Q: What chemical problem does this site on the DUF6957 family protein from Pseudomonas pose?

A: It mixes exposed aromatic and aliphatic side chains with charged groups and open backbone. A partner has to cover the greasy patches while satisfying the polar atoms between them. All structures and outcomes here are computed, not measured.

Q: The target is: MRFDWSAAPSMAMNGMNASLDEAIDRVQARYLNRSFCVVRDWVWIEFAAQLTVAGGLASQGLSPHVVVAITILHDSQDRFRLGRGVRTSFLVDYEAPGYFITQNTVYVLMGAGRRIQVPFMSEYLFF

The starting minibinder, our first baseline, has 71 residues: MKIEFSEEFIEYVSQFSKEDKEELERLIKKVEEEGLEGLTDKERVRLEELLMGYQPDYYFGGNSPPMFLIQ

Modelled complex:
Amino acid sequence: MRFDWSAAPSMAMNGMNASLDEAIDRVQARYLNRSFCVVRDWVWIEFAAQLTVAGGLASQGLSPHVVVAITILHDSQDRFRLGRGVRTSFLVDYEAPGYFITQNTVYVLMGAGRRIQVPFMSEYLFF
Amino acid sequence: MKIEFSEEFIEYVSQFSKEDKEELERLIKKVEEEGLEGLTDKERVRLEELLMGYQPDYYFGGNSPPMFLIQ
Repeated sequence: MRFDWSAAPSMAMNGMNASLDEAIDRVQARYLNRSFCVVRDWVWIEFAAQLTVAGGLASQGLSPHVVVAITILHDSQDRFRLGRGVRTSFLVDYEAPGYFITQNTVYVLMGAGRRIQVPFMSEYLFF
Repeated sequence: MKIEFSEEFIEYVSQFSKEDKEELERLIKKVEEEGLEGLTDKERVRLEELLMGYQPDYYFGGNSPPMFLIQ
């Protein structure tokens, strides 16, 4: 994969400013019985999706946004080894500070991150 | 490059029409031979249309690139 955060135009963005234990307590309290994943070192990727693609996603309640995070700090369902990364599924909704909500998981975006816009989703798709 | 497919992706594609499967195969082969930069803008959009229904969480680590499915 050719993922290079430093080469893309980006904006600095802040997520949740909390300890890991606080973040876990907060997300559990706010999103009852939801799977969640706490991450750091993340990039929010906005795709400039064409109308047909954006319309298809919107019909499913999705926006053409994902997060790539290099460091998973905690996963409520222990789905993977800690210290690994994730590229999320598409965004359902975002709630400040740092709750990137997908259909199956609330991603808690810890600390500082970046936001980039790219013209095509294909460079960030997995087959 | 060589693109490898997960079982979940194969199941997703199994429901495509014959025409969509053939188009996806052509686009994937072109990516394998020329990279994503070998696709025209129209071809990139078409690939996105075919694949927008399959974008699961992808977990990665080590030196493996996150843009490819690993079997």

With valine in place of Phe60 and aspartate in place of Pro65, does the binder hold the target less well?

A: Yes, it is predicted to. Phe60, in the binder's long loop, lies against the target's Val68, Gly85 and Val86 and pairs with the Gly85 backbone, while Pro65 has no lasting contact. The variant has no reliable pose. Valine may cover too little surface, but either substitution could be responsible.

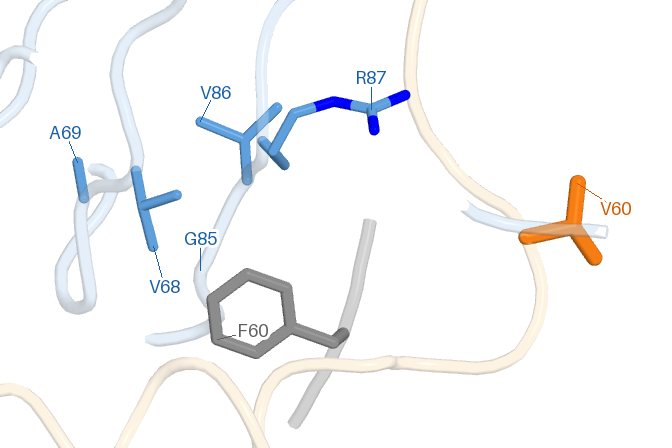
Valine in place of Phe60, overlaid on the earlier pose near Val68, Gly85 and Val86, with the old side chain gray, the new one orange and target residues blue. Dashes in these pictures mark polar contacts in a single prediction; only those that persist from model to model count as bonds in the text.

Q: Do glutamate in place of Leu51 and leucine in place of Pro65 make it stick better?

A: No, predicted binding is worse. Leu51, on the binder's third helix, rests on the target's Leu125 and Phe127, and the variant finds no convincing placement. A charge probably suits that greasy patch poorly, though Pro65 is again lost too.

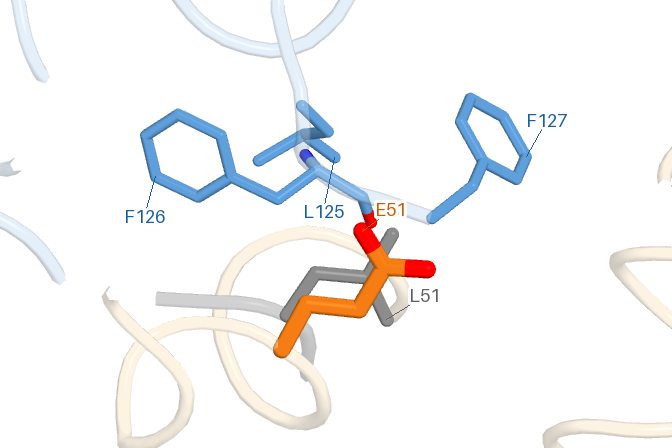
Glutamate in place of Leu51, with target residues Leu125, Phe126 and Phe127.

Q: Would phenylalanine in place of Leu69 hurt?

A: No, the prediction shows no real effect. Leu69, on the binder's second strand, only grazes the target's Phe126 and Phe127, and the ring makes no lasting contact. The baseline stays.

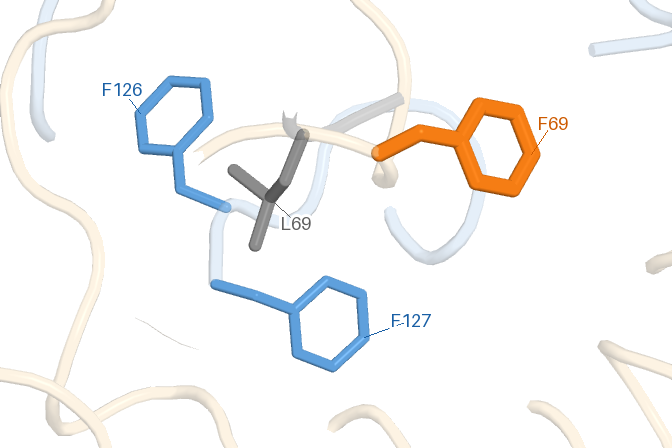
Phenylalanine in place of Leu69, with target residues Phe126 and Phe127.

Q: Do asparagine in place of Phe5 and glutamate in place of Leu36 leave binding better or worse?

A: Worse, in the model. Phe5, on the first strand, meets the target's Phe127, and Leu36, in a loop, meets its Ser122 and Glu123. The variant cannot be placed with confidence. Both substitutions remove hydrophobic surface, and the new acid might repel Glu123.

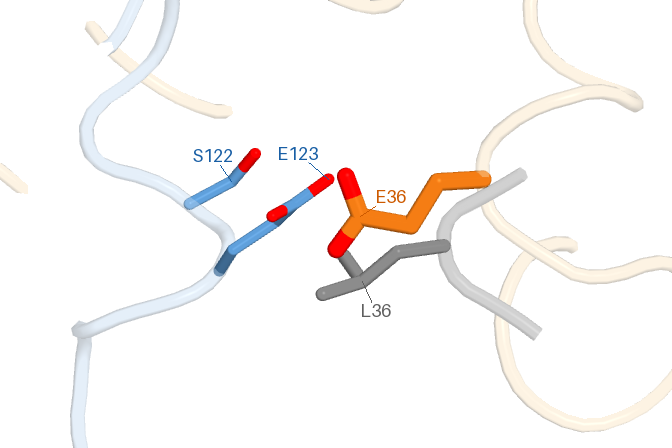
Glutamate in place of Leu36, overlaid on the earlier pose near target residues Ser122 and Glu123.

Q: Do tyrosine in place of Arg44 and tryptophan in place of Pro56 tighten or loosen the modelled complex?

A: They loosen it greatly. Arg44, on the third helix, lies on the target's Phe120 and forms a salt bridge with its Glu123. In the long loop, Pro56's backbone hydrogen-bonds to the target's Arg87. No dependable pose remains, perhaps because a charge pair and a loop-stiffening ring go together.

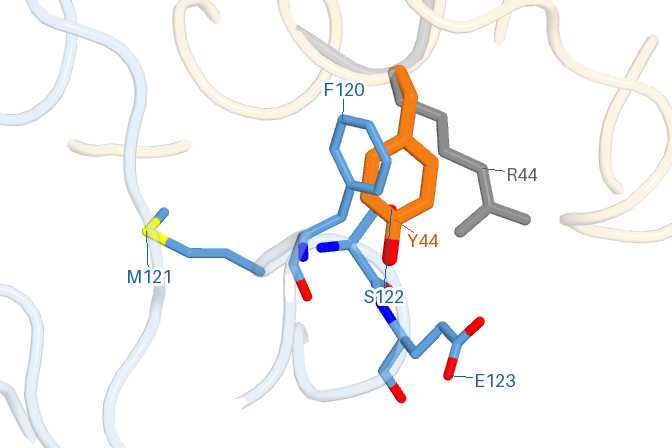
Tyrosine in place of Arg44, overlaid on the earlier pose near target residues Phe120 and Glu123.

Q: With arginine in place of Glu48 and isoleucine in place of Phe60, does it bind less well?

A: Yes, far less well by prediction, and with no trustworthy pose. Glu48, on the third helix, hydrogen-bonds to the backbone of the target's Met121 and Ser122. Arginine cannot accept hydrogen bonds as a carboxylate does, and isoleucine lacks Phe60's broad face, so both are plausible causes.

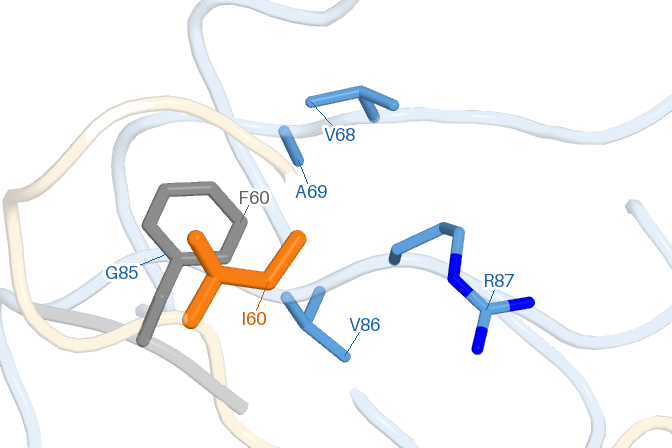
Isoleucine in place of Phe60, with target residues Val68, Gly85 and Val86.

Q: Do phenylalanine in place of Tyr59 and isoleucine in place of Leu69 improve binding?

A: No, predicted binding stays roughly where it is, and neither is kept. At loop position 59, both rings sit against the target's Ile72, Phe80 and Val86, suggesting the hydroxyl is dispensable here. Ile69 has no lasting contact.

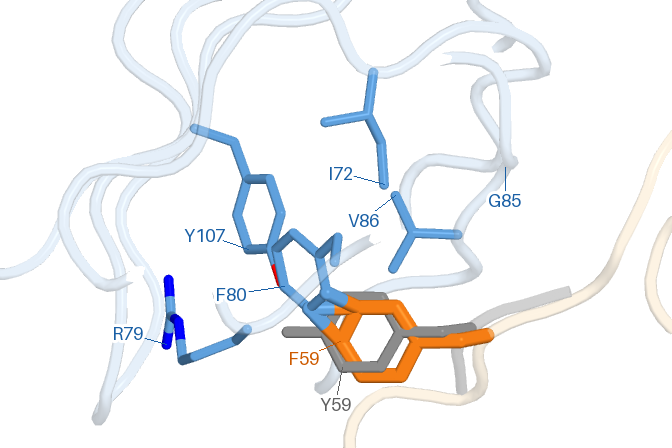
Phenylalanine in place of Tyr59, with target residues Ile72, Phe80 and Val86.

Q: Would leucine in place of Ile3 hurt?

A: No, little effect is expected. On the first strand, either isomer offers a similar greasy surface to the target's Phe127. A few contacts appear elsewhere without evident benefit, so Ile3 stays.

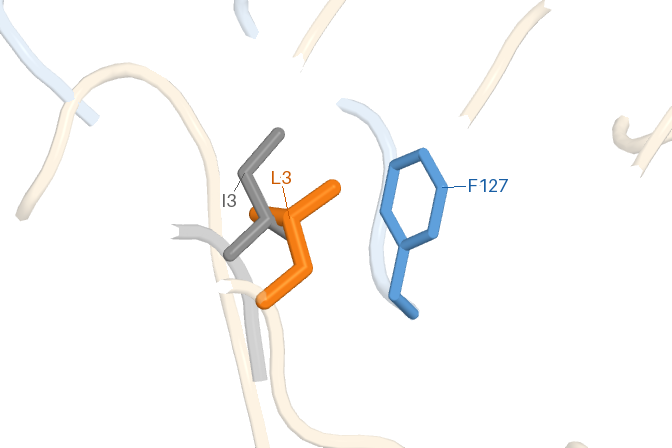
Leucine in place of Ile3, with target residue Phe127.

Q: Does aspartate in place of Glu48 leave binding better or worse?

A: Better, by prediction, and this becomes the baseline. Aspartate keeps glutamate's contacts with the target's Phe120 and Met121 and its hydrogen bonds to the Met121 and Ser122 backbone. The binder's Leu47 now reaches Ser122, while Leu36 leaves it. The shorter acid may make the same bonds with less flexibility to give up.

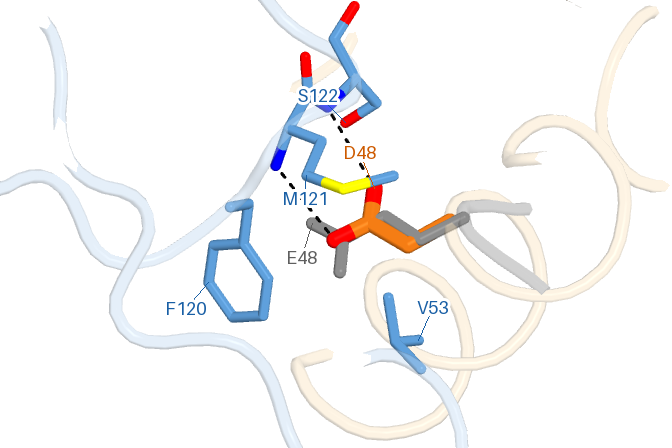
Aspartate in place of Glu48, with target residues Phe120, Met121 and Ser122.

Q: Does proline in place of Asp41 tighten or loosen the modelled complex?

A: It loosens it. Asp41, early in the third helix, leans on the target's Phe120, and proline loses that contact. Its rigid ring might also disturb the start of the helix.

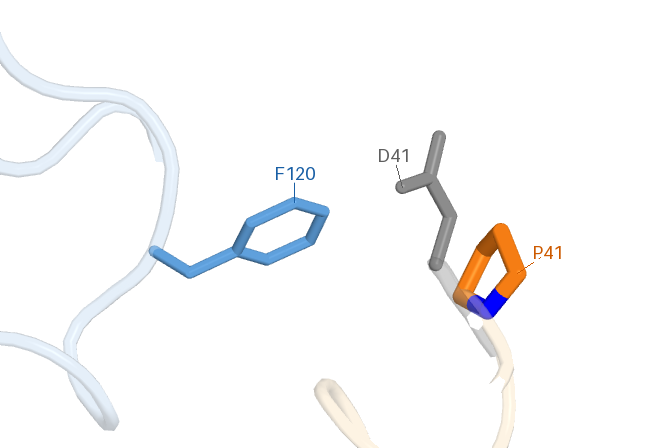
Proline in place of Asp41, with target residue Phe120.

Q: With arginine in place of Met52 and glutamine in place of Phe68, does it bind less well?

A: Yes, predicted binding falls. Met52, on the third helix, covers the target's Val53, Gly56 and Leu57, whereas arginine misses Leu57. Phe68, on the second strand, lies against the target's Tyr124, Leu125 and Phe127, whereas glutamine merely brushes its Trp5. The whole binder shifts, so the cause is hard to assign.

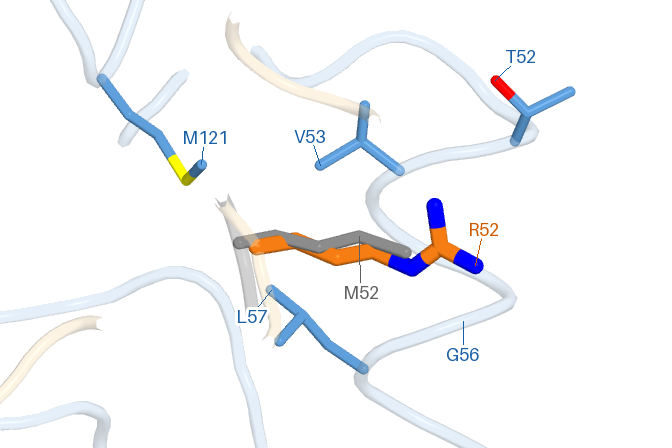
Arginine in place of Met52, with target residues Val53, Gly56 and Leu57.

Q: Do glutamine in place of Phe9 and tryptophan in place of Arg44 make it stick better?

A: No, the model favors the baseline. Tryptophan spreads over the target's Arg2, Phe120, Ser122 and Glu123 but gives up the salt bridge, which extra surface may not repay. Phe9, on the first helix, has no lasting target contact in this baseline, and glutamine only skims the target's Phe126. Any cost there might lie in the binder's own fold.

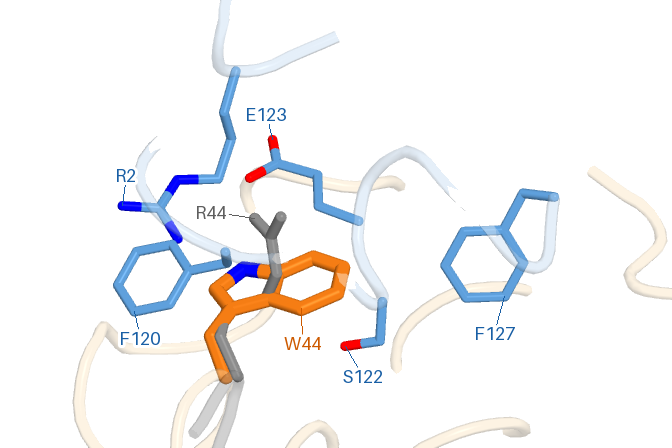
Tryptophan in place of Arg44, with target residues Arg2, Phe120, Ser122 and Glu123.

Q: Would phenylalanine in place of Glu49 and leucine in place of Met52 hurt?

A: Yes, they are predicted to. Both third-helix positions keep their neighbors on the target: Thr52 and Val53 for position 49, and Val53, Gly56 and Leu57 for position 52. But phenylalanine cannot make Glu49's hydrogen bond to Thr52. That is a likely cost, though leucine may also fit differently.

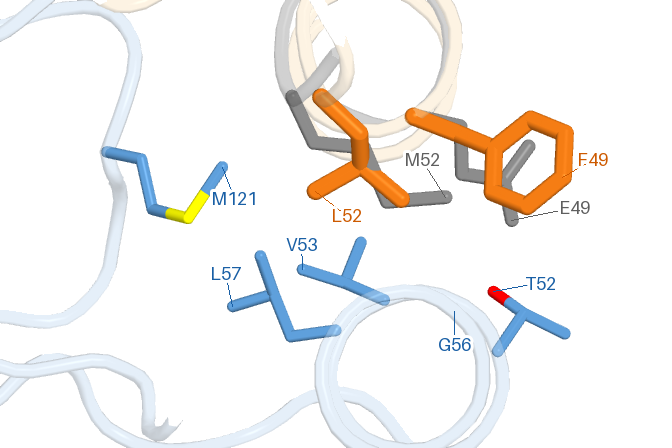
Leucine in place of Met52 and phenylalanine in place of Glu49, with target residues Thr52, Val53, Gly56 and Leu57.

Q: Does valine in place of Ile70 leave binding better or worse?

A: Neither; predicted binding looks about equal. Ile70, on the second strand, just reaches the target's Arg2, so valine has little to lose by falling short. The baseline stays.

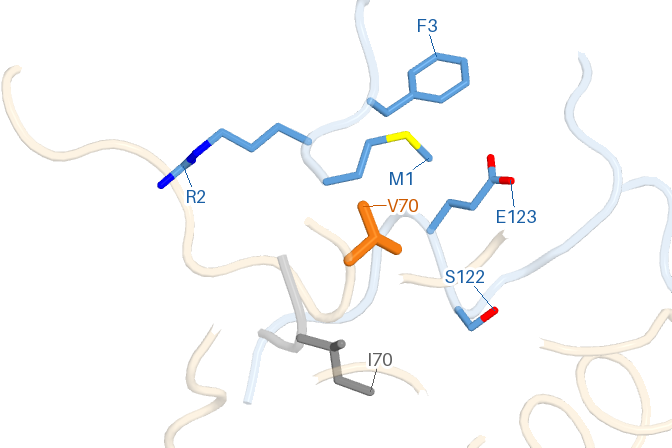
Valine in place of Ile70, with the old binder overlaid on the new pose near target residues Met1, Arg2 and Phe3.

Q: Does asparagine in place of Gln55 tighten or loosen the modelled complex?

A: Neither, so the baseline stays. In the long loop, both amides lie against the target's Phe90 and Leu125. Asparagine also touches its Ser89 but forms no hydrogen bond.

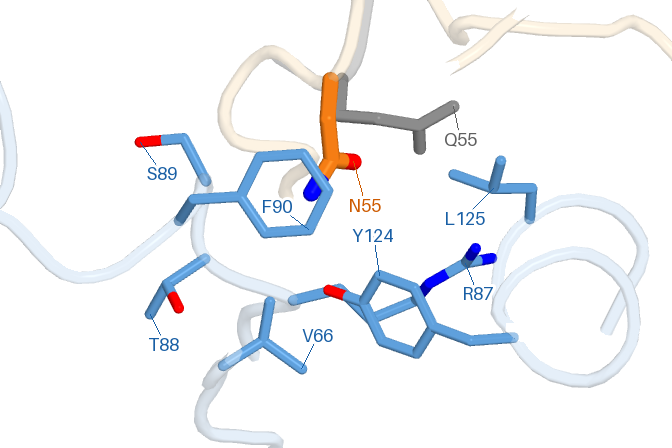
Asparagine in place of Gln55, with target residues Ser89, Phe90 and Leu125.

Q: With asparagine in place of Gln55 and arginine in place of Phe68, does it bind less well?

A: No, it is predicted to bind far better, and both enter the baseline. Asn55 now hydrogen-bonds to the backbone of the target's Phe90. Arg68 abandons Phe68's contacts and makes no lasting ones, while the binder's Val45 gains the target's Phe120, and Phe60 gains its Met1 and Arg87. Since asparagine alone changes little, the gain needs Arg68, by itself or in combination. It may let the binder settle differently, but its own contacts offer no explanation.

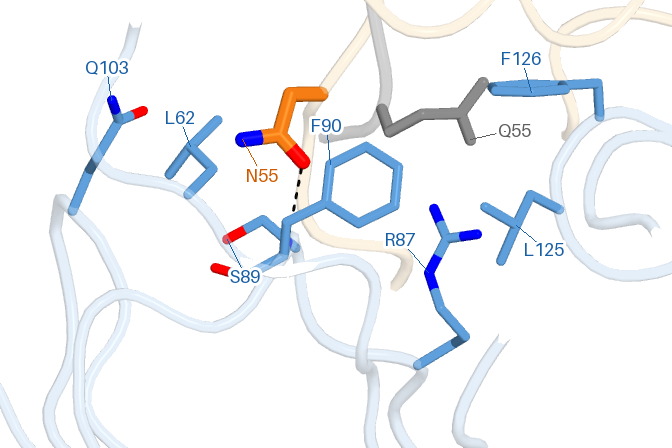
Asparagine in place of Gln55, with target residues Arg87, Ser89 and Phe90.

Q: Does phenylalanine in place of Met67 make it stick better?

A: No, predicted binding worsens. Met67, on the second strand, pairs with the backbone of the target's Phe126 and nestles against Phe126 and Phe127. In this variant the ring meets only its Leu125, and the binder's Val45 and Phe60 lose Phe120 and Met1. Flexible methionine may be easier to accommodate.

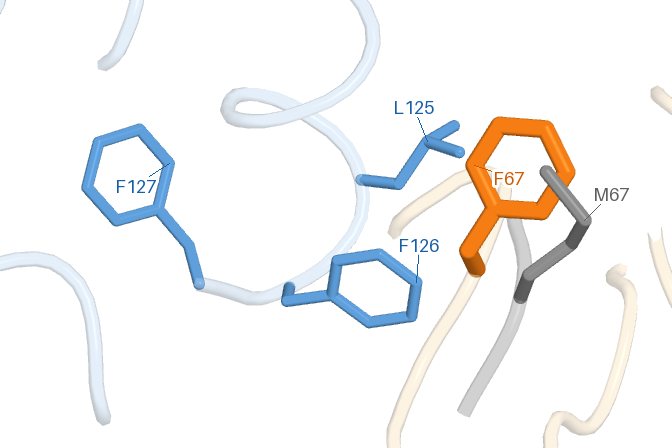
Phenylalanine in place of Met67, with target residues Leu125, Phe126 and Phe127.

Q: Would serine in place of Asn55 hurt?

A: Yes, it is expected to. Serine still touches the target's Phe90 but loses the hydrogen bond to it and the contact with Ser89. The binder's Asp57 also loses a hydrogen bond to Ser89. Serine seems too short to do the amide's job.

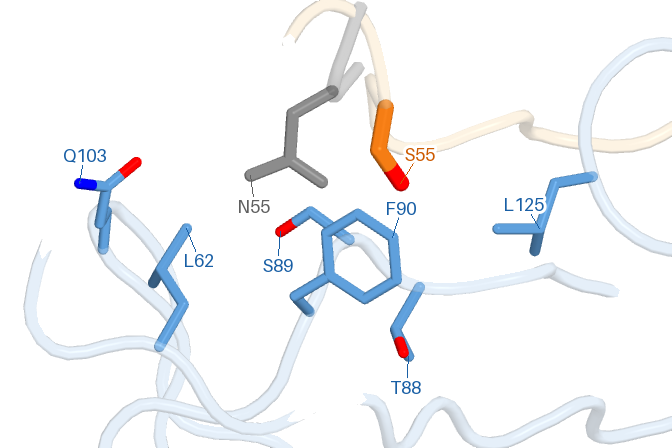
Serine in place of Asn55, with target residues Ser89 and Phe90.

Q: Do methionine in place of Gly62 and phenylalanine in place of Met67 leave binding better or worse?

A: Worse, in the prediction. Gly62, in the long loop, has no lasting contact, and methionine only brushes the target's Arg79 and Phe80. Phe67 keeps Met67's backbone pairing and packing this time, so their loss cannot explain both results. In both Phe67 variants, Val45 and Phe60 lose the target's Phe120 and Met1, hinting at a change in overall seating.

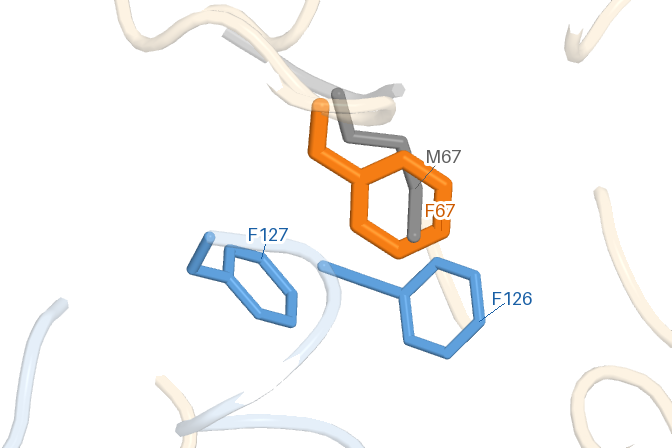
Phenylalanine in place of Met67, with target residues Phe126 and Phe127.

Q: Which design comes out best overall?

A: The one with aspartate in place of Glu48, asparagine in place of Gln55 and arginine in place of Phe68. It is predicted to bind far better than the start, with a confidently modelled interface.

Its sequence is: MKIEFSEEFIEYVSQFSKEDKEELERLIKKVEEEGLEGLTDKERVRLDELLMGYNPDYYFGGNSPPMRLIQ

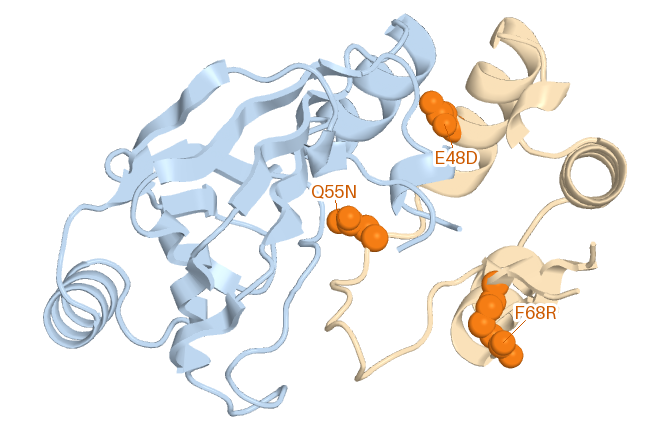
The whole final complex, with the target pale blue, the binder pale orange and side chains that differ from the start as orange spheres.

Q: What does this target want from a binder?

A: On the third helix, the predictions favor a short acid at 48, facing the backbone of the target's Met121 and Ser122, and Asp41 against its Phe120. Evidence from paired substitutions also supports Arg44 for the target's Glu123, Glu49 for its Thr52, and hydrophobic Leu51 and Met52.

In the long loop, they favor Asn55 bonding to the target's Phe90. The binder's Pro56, Asp57 and Tyr58 add hydrogen bonds along the target's Arg87 to Ser89, and aromatic rings at 59 and 60 cover the patch around its Val86. On the second strand, they favor Met67 against the target's Phe126 and Phe127, and Arg68 alongside Asn55. Positions 3, 69 and 70 tolerate the hydrophobic swaps tried.

The predictions argue against proline at 41, serine at 55 and phenylalanine at 67. Less certainly, they discourage losing the ring at 60, putting charge at 51, or trading the helix's salt bridge and hydrogen bonds for aromatic bulk.